# Substitutions in a minibinder against a Brevundimonas helix-turn-helix protein

The target is a helix-turn-helix domain-containing protein from Brevundimonas, possibly a single domain of it.

Target sequence: MRKARDSTPLDREVGARLASRRLGLGRTRAEVAERVGISVQQLHKYETGVNRIPASRLFDLAGALAIRPGDLFPPDDAPPTASGDAAEGLAQLVARIPDPRARAALVILAEALAR

Starting minibinder: SKEKNKKIARGVLEFLKELAKKESKDEVINKLYDYYDEKAETLSEEDRKFLQISIIVLMAAYSAGVDIEEFEEEIPEALVEEIEKEIEESQ

A model of the two together, with the target as the first chain:
Amino acid sequence: MRKARDSTPLDREVGARLASRRLGLGRTRAEVAERVGISVQQLHKYETGVNRIPASRLFDLAGALAIRPGDLFPPDDAPPTASGDAAEGLAQLVARIPDPRARAALVILAEALAR
Amino acid sequence: SKEKNKKIARGVLEFLKELAKKESKDEVINKLYDYYDEKAETLSEEDRKFLQISIIVLMAAYSAGVDIEEFEEEIPEALVEEIEKEIEESQ
């Protein structure tokens, strides 16, 4: 996987998707960490990409967040670009928000601000 | 209450505005997740829900490149009204 260094861009992306899904479910780190059996500090390091997530831990976290492990990775068919990818990533995060009222509020605010 | 919800939304906006002046985009995003965990401990379940939505909306706007230094005070109030409207419709 990685070569003995700290985090990579992929580690940060996986961690960001983890944090985004957790927030979208309205869960604190303490709640998710307890379910997976890790410390809050360890989960924080995963979310910020400071620590790599071992494969077995990735499986447990995905289960706790009601997603598949692959959902924590960027799509393979998405080209790596900065601006277009940021807007696409936001749309994907919005689609994962379970509360349809929260999604509606976000869309309305985004439209108002885009003008 | 509506007054409390306005305070929550305004608090998130002010936190975001201060961070955006000093931190990189990645650091701002990470600290918004920290802000939820810090504030949720002292909030009721309904206030936590409002905090959650406020953070998601403002984080999304910031991530999309909206210049948050130009946010007007009324944006948090508009957010409060829309969320409260949706909550009333669900009851």

All structures and binding effects described here are computed by a prediction model, not measured at the bench.

## I56V + E69K + E86L

In the starting binder, our first parent, I56 packs against target L23, while E69 and E86 have no stable partner. The variant underperforms in silico. The pose shifts, with V56 now against target L106 and L86 against target A102. Shortening I56 may weaken the hold on L23, but the substitutions cannot be separated. The parent stays.

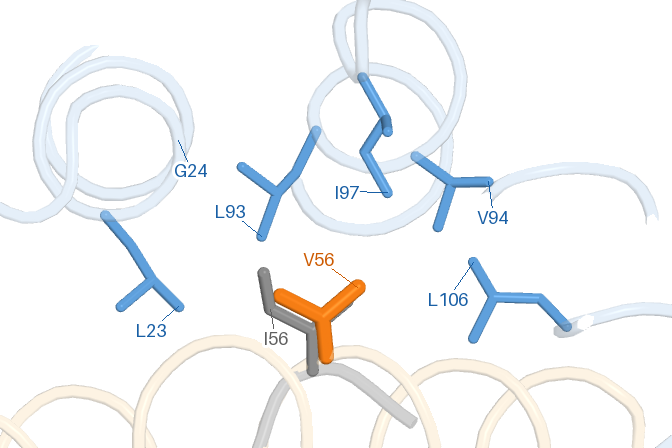
I56V near target L23 and L106, with the old side chain gray, the new one orange and target residues blue. The close-ups each come from a single predicted structure, whose polar contacts are dashed; some don't hold up in repeat predictions, and the text doesn't count them.

## A40G + V66L

Binder A40 grazes target T28, and the loop residue V66 makes no lasting contact. This pair is predicted to destabilize the complex and is dropped. No reliable pose emerges. Glycine may loosen helix 2, although the bulkier loop residue could also be responsible.

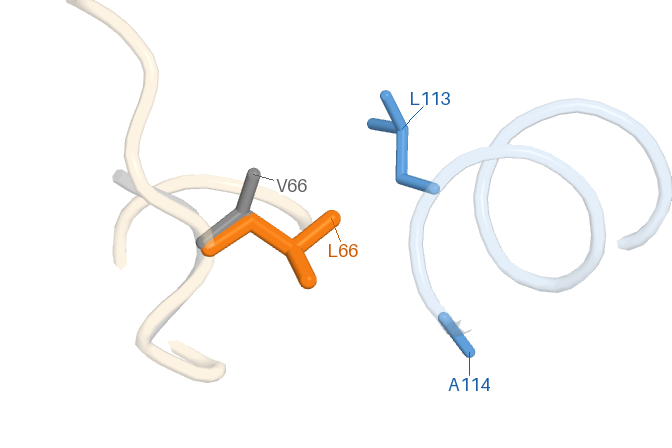
V66L laid onto the parent's pose, near target L113 and A114.

## N30A + Y36L + S90W

Binder N30 rests on target T48, and S90 has no regular partner. Y36 lies against target L23, G26 and T28 and hydrogen bonds to the G26 backbone. The variant underperforms badly in silico, with no dependable pose, and is discarded. Leucine has neither tyrosine's flat ring nor its hydroxyl, which makes Y36L a plausible culprit.

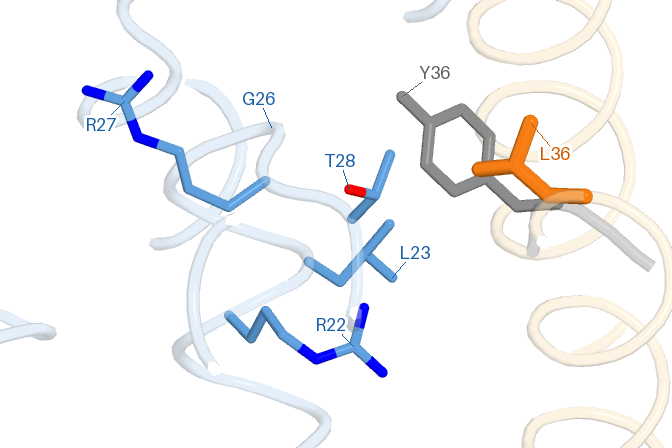
Y36L beside target L23, G26 and T28.

## K49E + F71K + E86A

None of these binder residues holds a steady contact in the parent. In silico, the variant performs about as well as the parent, which is retained. In a shifted pose, E49 forms a salt bridge with target R101 and A86 packs against the same arginine, while K71 touches target L113 and hydrogen bonds to its backbone. The new contacts bring no net predicted gain.

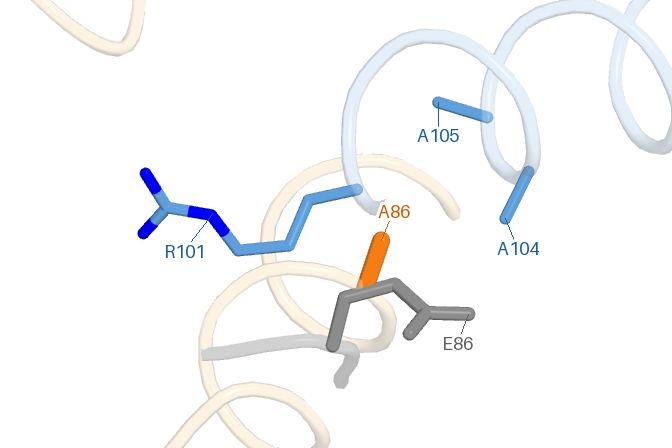
E86A beside target R101, A104 and A105.

## N30A + Y33I + E77L

Binder Y33 covers target A19, S20 and L23, N30 meets target T48, and E77 is unengaged. Predicted stability is essentially unchanged, so the parent stays. The pose shifts, I33 reaches only target A19, and neither A30 nor L77 finds a partner. The N30 contact looks dispensable, and a smaller hydrophobe seems tolerable at 33.

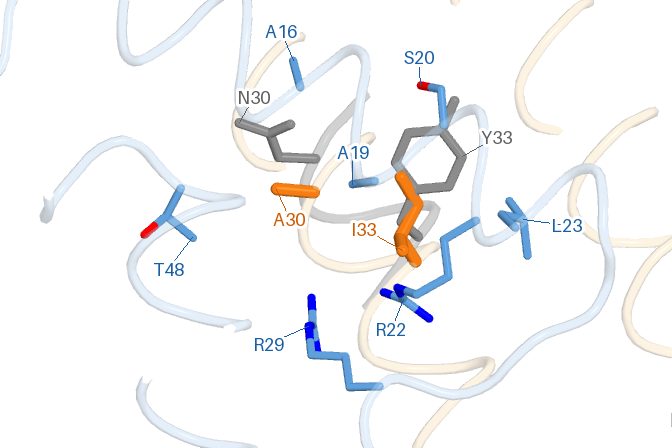
Y33I and N30A, with target A19, S20, L23 and T48.

## D26E + K49E + E86A

Binder D26, K49 and E86 all lack persistent contacts. The variant outperforms the parent in silico and replaces it. E26 forms a salt bridge with target R12, presumably through its extra reach, and E49 and A86 again engage target R101. As the pose shifts, binder I53, V57 and A64 pack against target R101, A105 and L90, respectively. Since K49E + E86A was neutral alongside F71K, the difference may come from adding E26, keeping F71, or both.

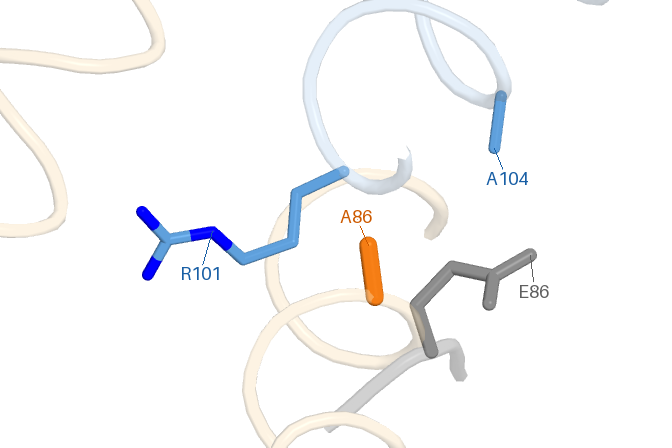
E86A next to target R101 and A104.

## G65R + F71L + I87R

Binder F71 now packs against target L109 and L113, I87 brushes target R101, and G65 has no partner. These substitutions are predicted to destabilize the complex and are not kept. L71 loses the phenylalanine's contacts, and binder A64 leaves target L90. R87 packs against target R101, bringing like charges together. Repulsion and lost packing probably share the blame.

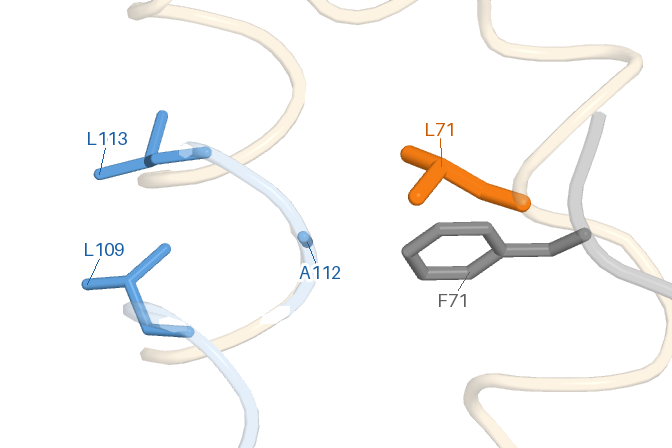
F71L facing target L109, A112 and L113.

## Y33N + E82L

Binder Y33 sits on target A19, S20 and L23, and E82 leans on target I108. Here the prediction is a large destabilization, and the parent stands. N33 only skims the surface that the ring covered. L82 touches target I108 and L109, but binder V57 and F71 lose packing. Since isoleucine was tolerated at 33, a small polar residue may simply leave this largely nonpolar patch uncovered.

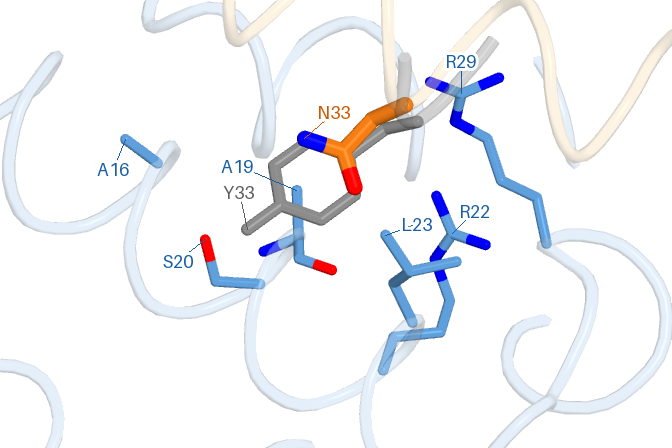
Y33N over target A19, S20 and L23.

## L19A + P76A

Neither binder L19, in helix 1, nor P76, in helix 4, is in steady contact with the target. The pair is predicted to stabilize the complex and is carried forward. The alanines make no stable contacts either, so the interface offers no explanation. Replacing proline may favor a more regular helix 4.

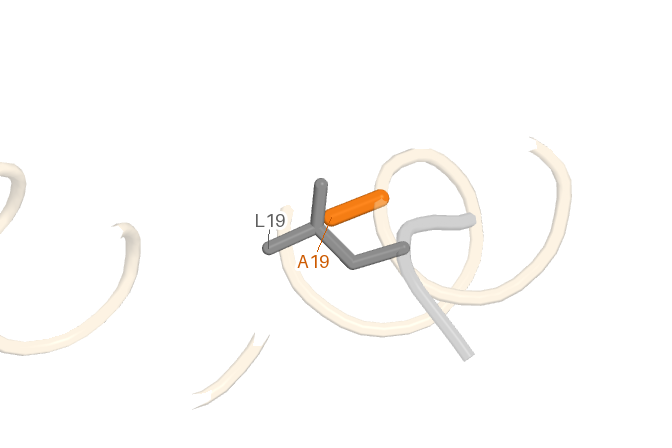
L19A, with no target residue close enough to draw.

## K31E + A40V + E82D

Binder E82 packs against target A105 and I108, A40 lightly touches target T28, and K31 is unengaged. The variant underperforms in silico and is set aside. V40 still only grazes T28, and the shorter D82 keeps I108 but loses A105. Binder R48 also lets go of target G26 and E31. Reduced reach at 82 may contribute, though nothing isolates it.

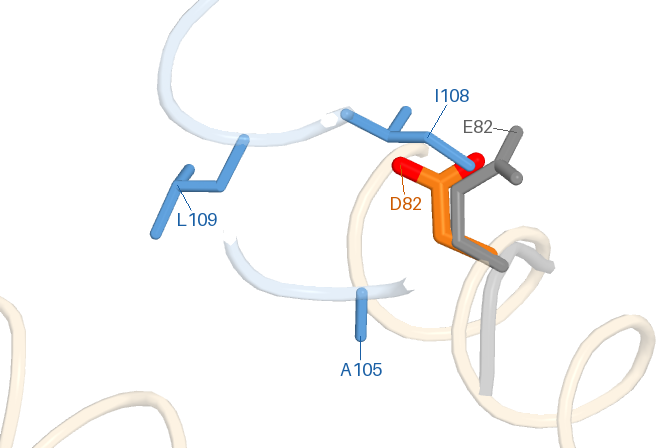
E82D beside target A105 and I108.

## D37A + R48Q

Binder D37 forms salt bridges with target R22 and R29, packs against T28 and R29, and hydrogen bonds to the R29 backbone. Binder R48 pairs with target E31 and bonds to the G26 backbone. The variant is predicted to destabilize the complex severely and is rejected. No credible pose remains, probably because neutral side chains cannot replace these charge pairs.

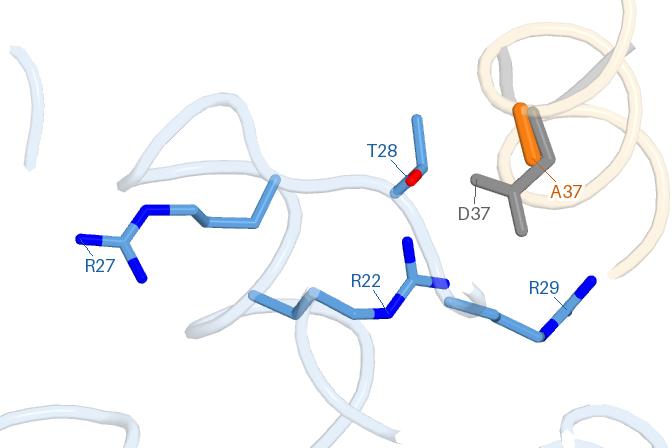
D37A laid onto the parent's pose, with target R22, T28 and R29.

## D37H + I53Y

Binder D37 bridges target R22 and R29, while I53 packs against target R101 and A102. In silico, this variant underperforms by a wide margin, so the parent is kept. The pose is again uncertain. Histidine lacks the negative charge that suits the arginines, and tyrosine may also crowd position 53.

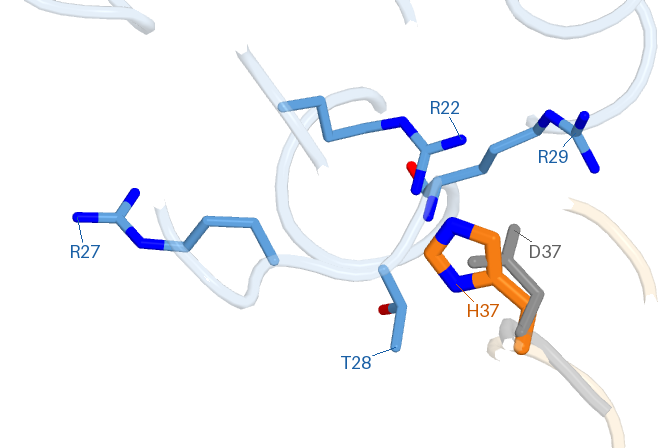
D37H laid onto the parent's pose, near target R22 and R29.

## E23M + A40I

Binder E23 sits in a loop without a partner, and A40 just reaches target T28. The computed result is about even, and the parent stays. M23 remains unengaged, and I40 only brushes target G26 and T28. Binder N30 gains packing on target T48, while R48 loses its polar contacts. Position 40 apparently accepts bulk, and the R48 contacts seem not to be essential.

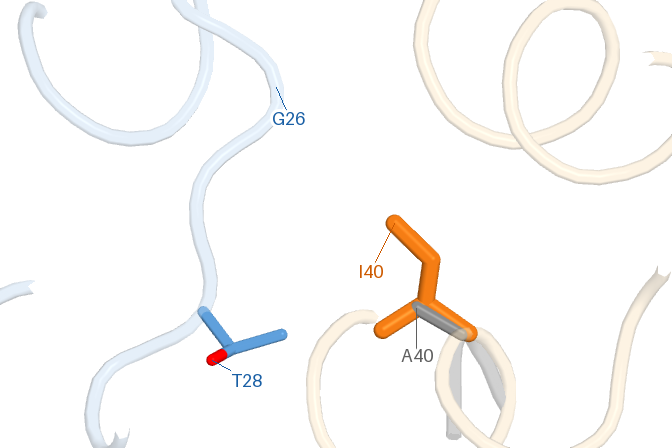
A40I near target G26 and T28.

## Y36Q + D37Q + Q52T

Binder Y36 and Q52 both pack on target G26, with Y36 hydrogen bonding to its backbone and Q52 to that of target L23 and G24. D37 holds target R22 and R29. The variant underperforms drastically in silico and is not kept. It has no reliable pose, plausibly because the ring, the charge and glutamine's reach all vanish from around one target loop.

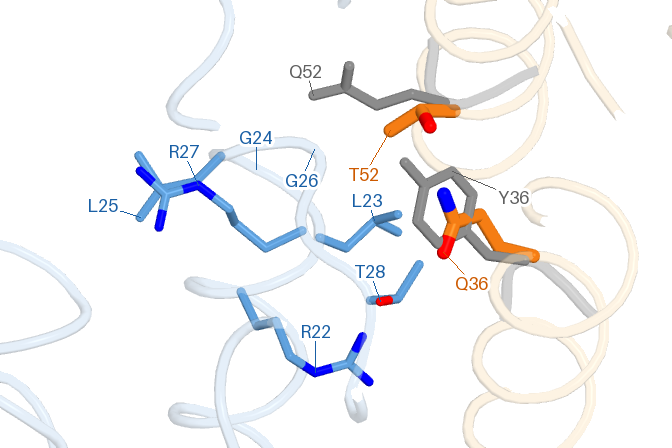
Q52T and Y36Q laid onto the parent's pose, around target L23, G24 and G26.

## K17I + A78I

Binder K17 and A78 have no sustained target contacts. The variant outperforms the parent in silico and takes its place. I78 packs against target I108 and L109, while I17 stays unengaged. Binder M59 gains target L23, although A60, F71 and S90 each give up some packing. The likeliest benefit is that isoleucine reaches a hydrophobic surface that alanine could not.

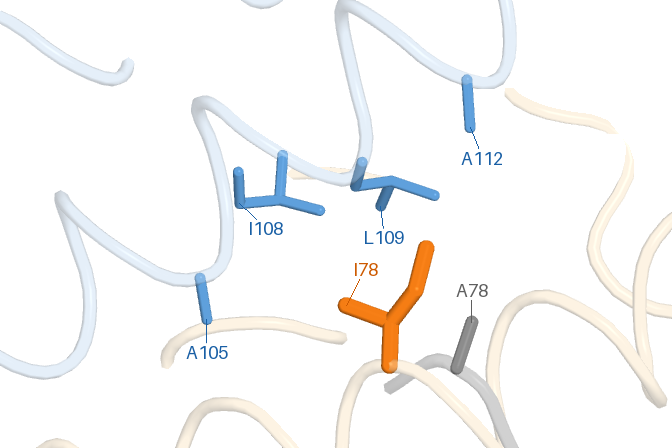
A78I against target I108 and L109.

## I55V + I78A

Binder I55 packs against target L23, and I78 against target I108 and L109. Trimming both is predicted to destabilize the complex, so the isoleucines stay. V55 and A78 only graze L23 and L109, respectively, and binder M59 loses L23. Despite some new packing elsewhere, this supports a role for bulk at 78, though I55V clouds the comparison.

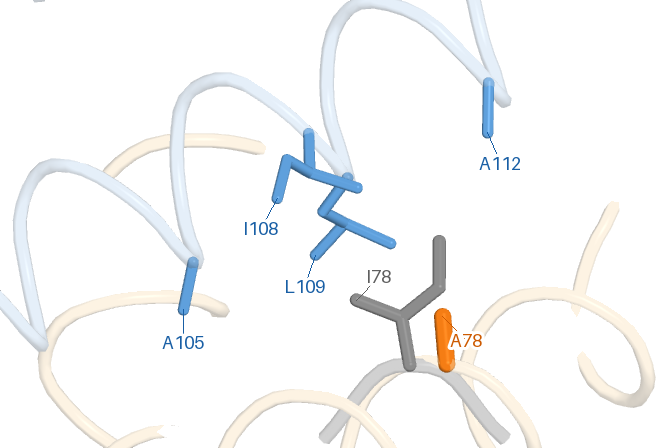
I78A facing target I108 and L109.

## V28T + I55F + E82A

Binder V28 has no target partner, I55 meets target L23, and E82 lies on target A105 and I108. The variant falls far below the parent in silico and is dropped. F55 and A82 keep the same partners, so their contacts explain little. Binder M59 loses target L23 and I78 slides from target I108 toward A112, hinting that the larger ring disturbs the packing.

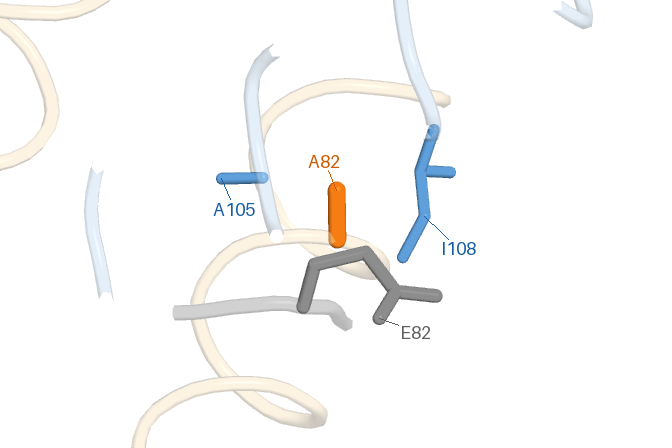
E82A beside target A105 and I108.

## D34Y + D37E

Binder D34 forms a salt bridge with target R29 and hydrogen bonds to target H44, while D37 pairs with both R22 and R29. A strong destabilization is predicted, and the parent is retained. Y34 packs against R29 and still bonds to H44, and E37 keeps its salt bridge to R22. Neither forms one with R29, however, and leaving that arginine unpaired is the probable cost.

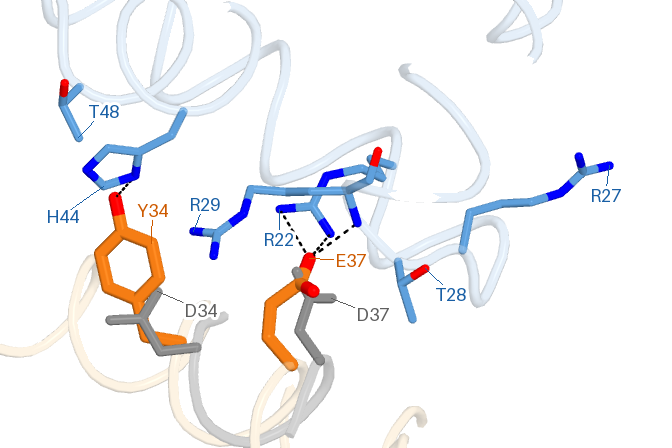
D37E and D34Y around target R22, R29 and H44.

## N30Q + Q52E

Binder N30 brushes target T48, and Q52 hydrogen bonds to the backbone of target L23 and G24. The variant underperforms heavily in silico and is discarded. The binder moves, placing E52 on target T8, P9 and L10, and binder E26 loses target R12. Glutamate cannot donate hydrogen bonds to backbone carbonyls as glutamine can, which may undo the original pose.

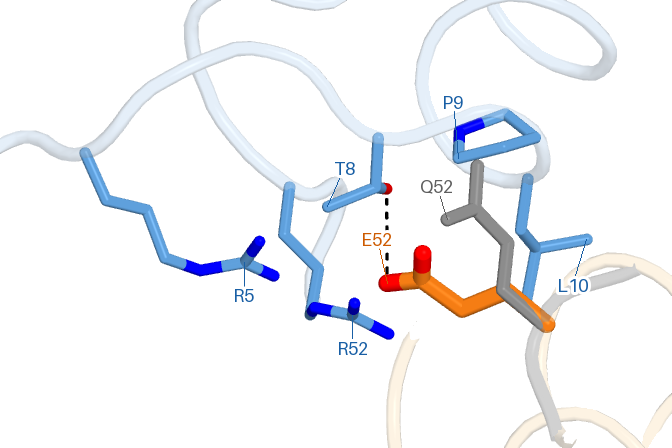
Q52E with the parent laid onto the new pose, near target T8, P9 and L10.

## The resulting design and what the target wants

The best design carries K17I + L19A + D26E + K49E + P76A + A78I + E86A. It far outperforms the start in silico, with a confidently predicted interface.

Final sequence: SKEKNKKIARGVLEFLIEAAKKESKEEVINKLYDYYDEKAETLSEEDREFLQISIIVLMAAYSAGVDIEEFEEEIAEILVEEIEKAIEESQ

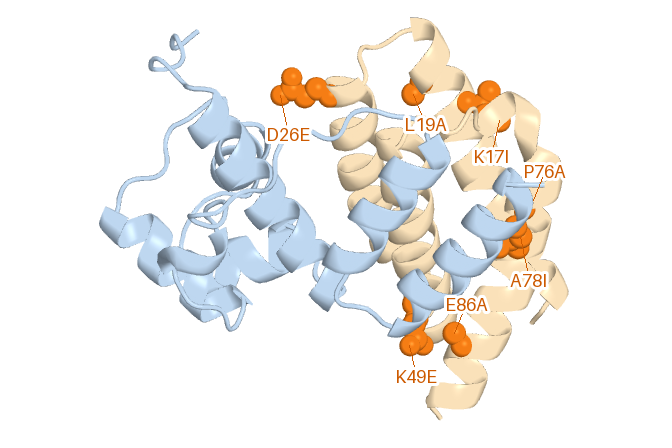
The final complex, with the target pale blue, the binder pale orange and the substituted side chains as orange spheres.

The predictions favor acidic binder residues facing the target's arginines: D34 and D37 at R29, D37 also at R22, E26 at R12, and E49 at R101. Around target L23 to T28, they favor binder Y36 and Q52, which combine packing with backbone hydrogen bonds, and a sizeable hydrophobic or aromatic residue at 33.

They also favor close nonpolar packing, with binder I55, I56 and M59 on target L23, and I53, V57, A60, F71 and I78 along the target's C-terminal helix. Binder E82 and a small residue at 86 complete that face.

The changes to avoid are replacing the aspartates at 34 and 37, altering Y36 or Q52, putting a small polar residue at 33, resizing I55, trimming I78, and placing positive charge beside target R101. Every variant combined substitutions, so each of these preferences remains an inference.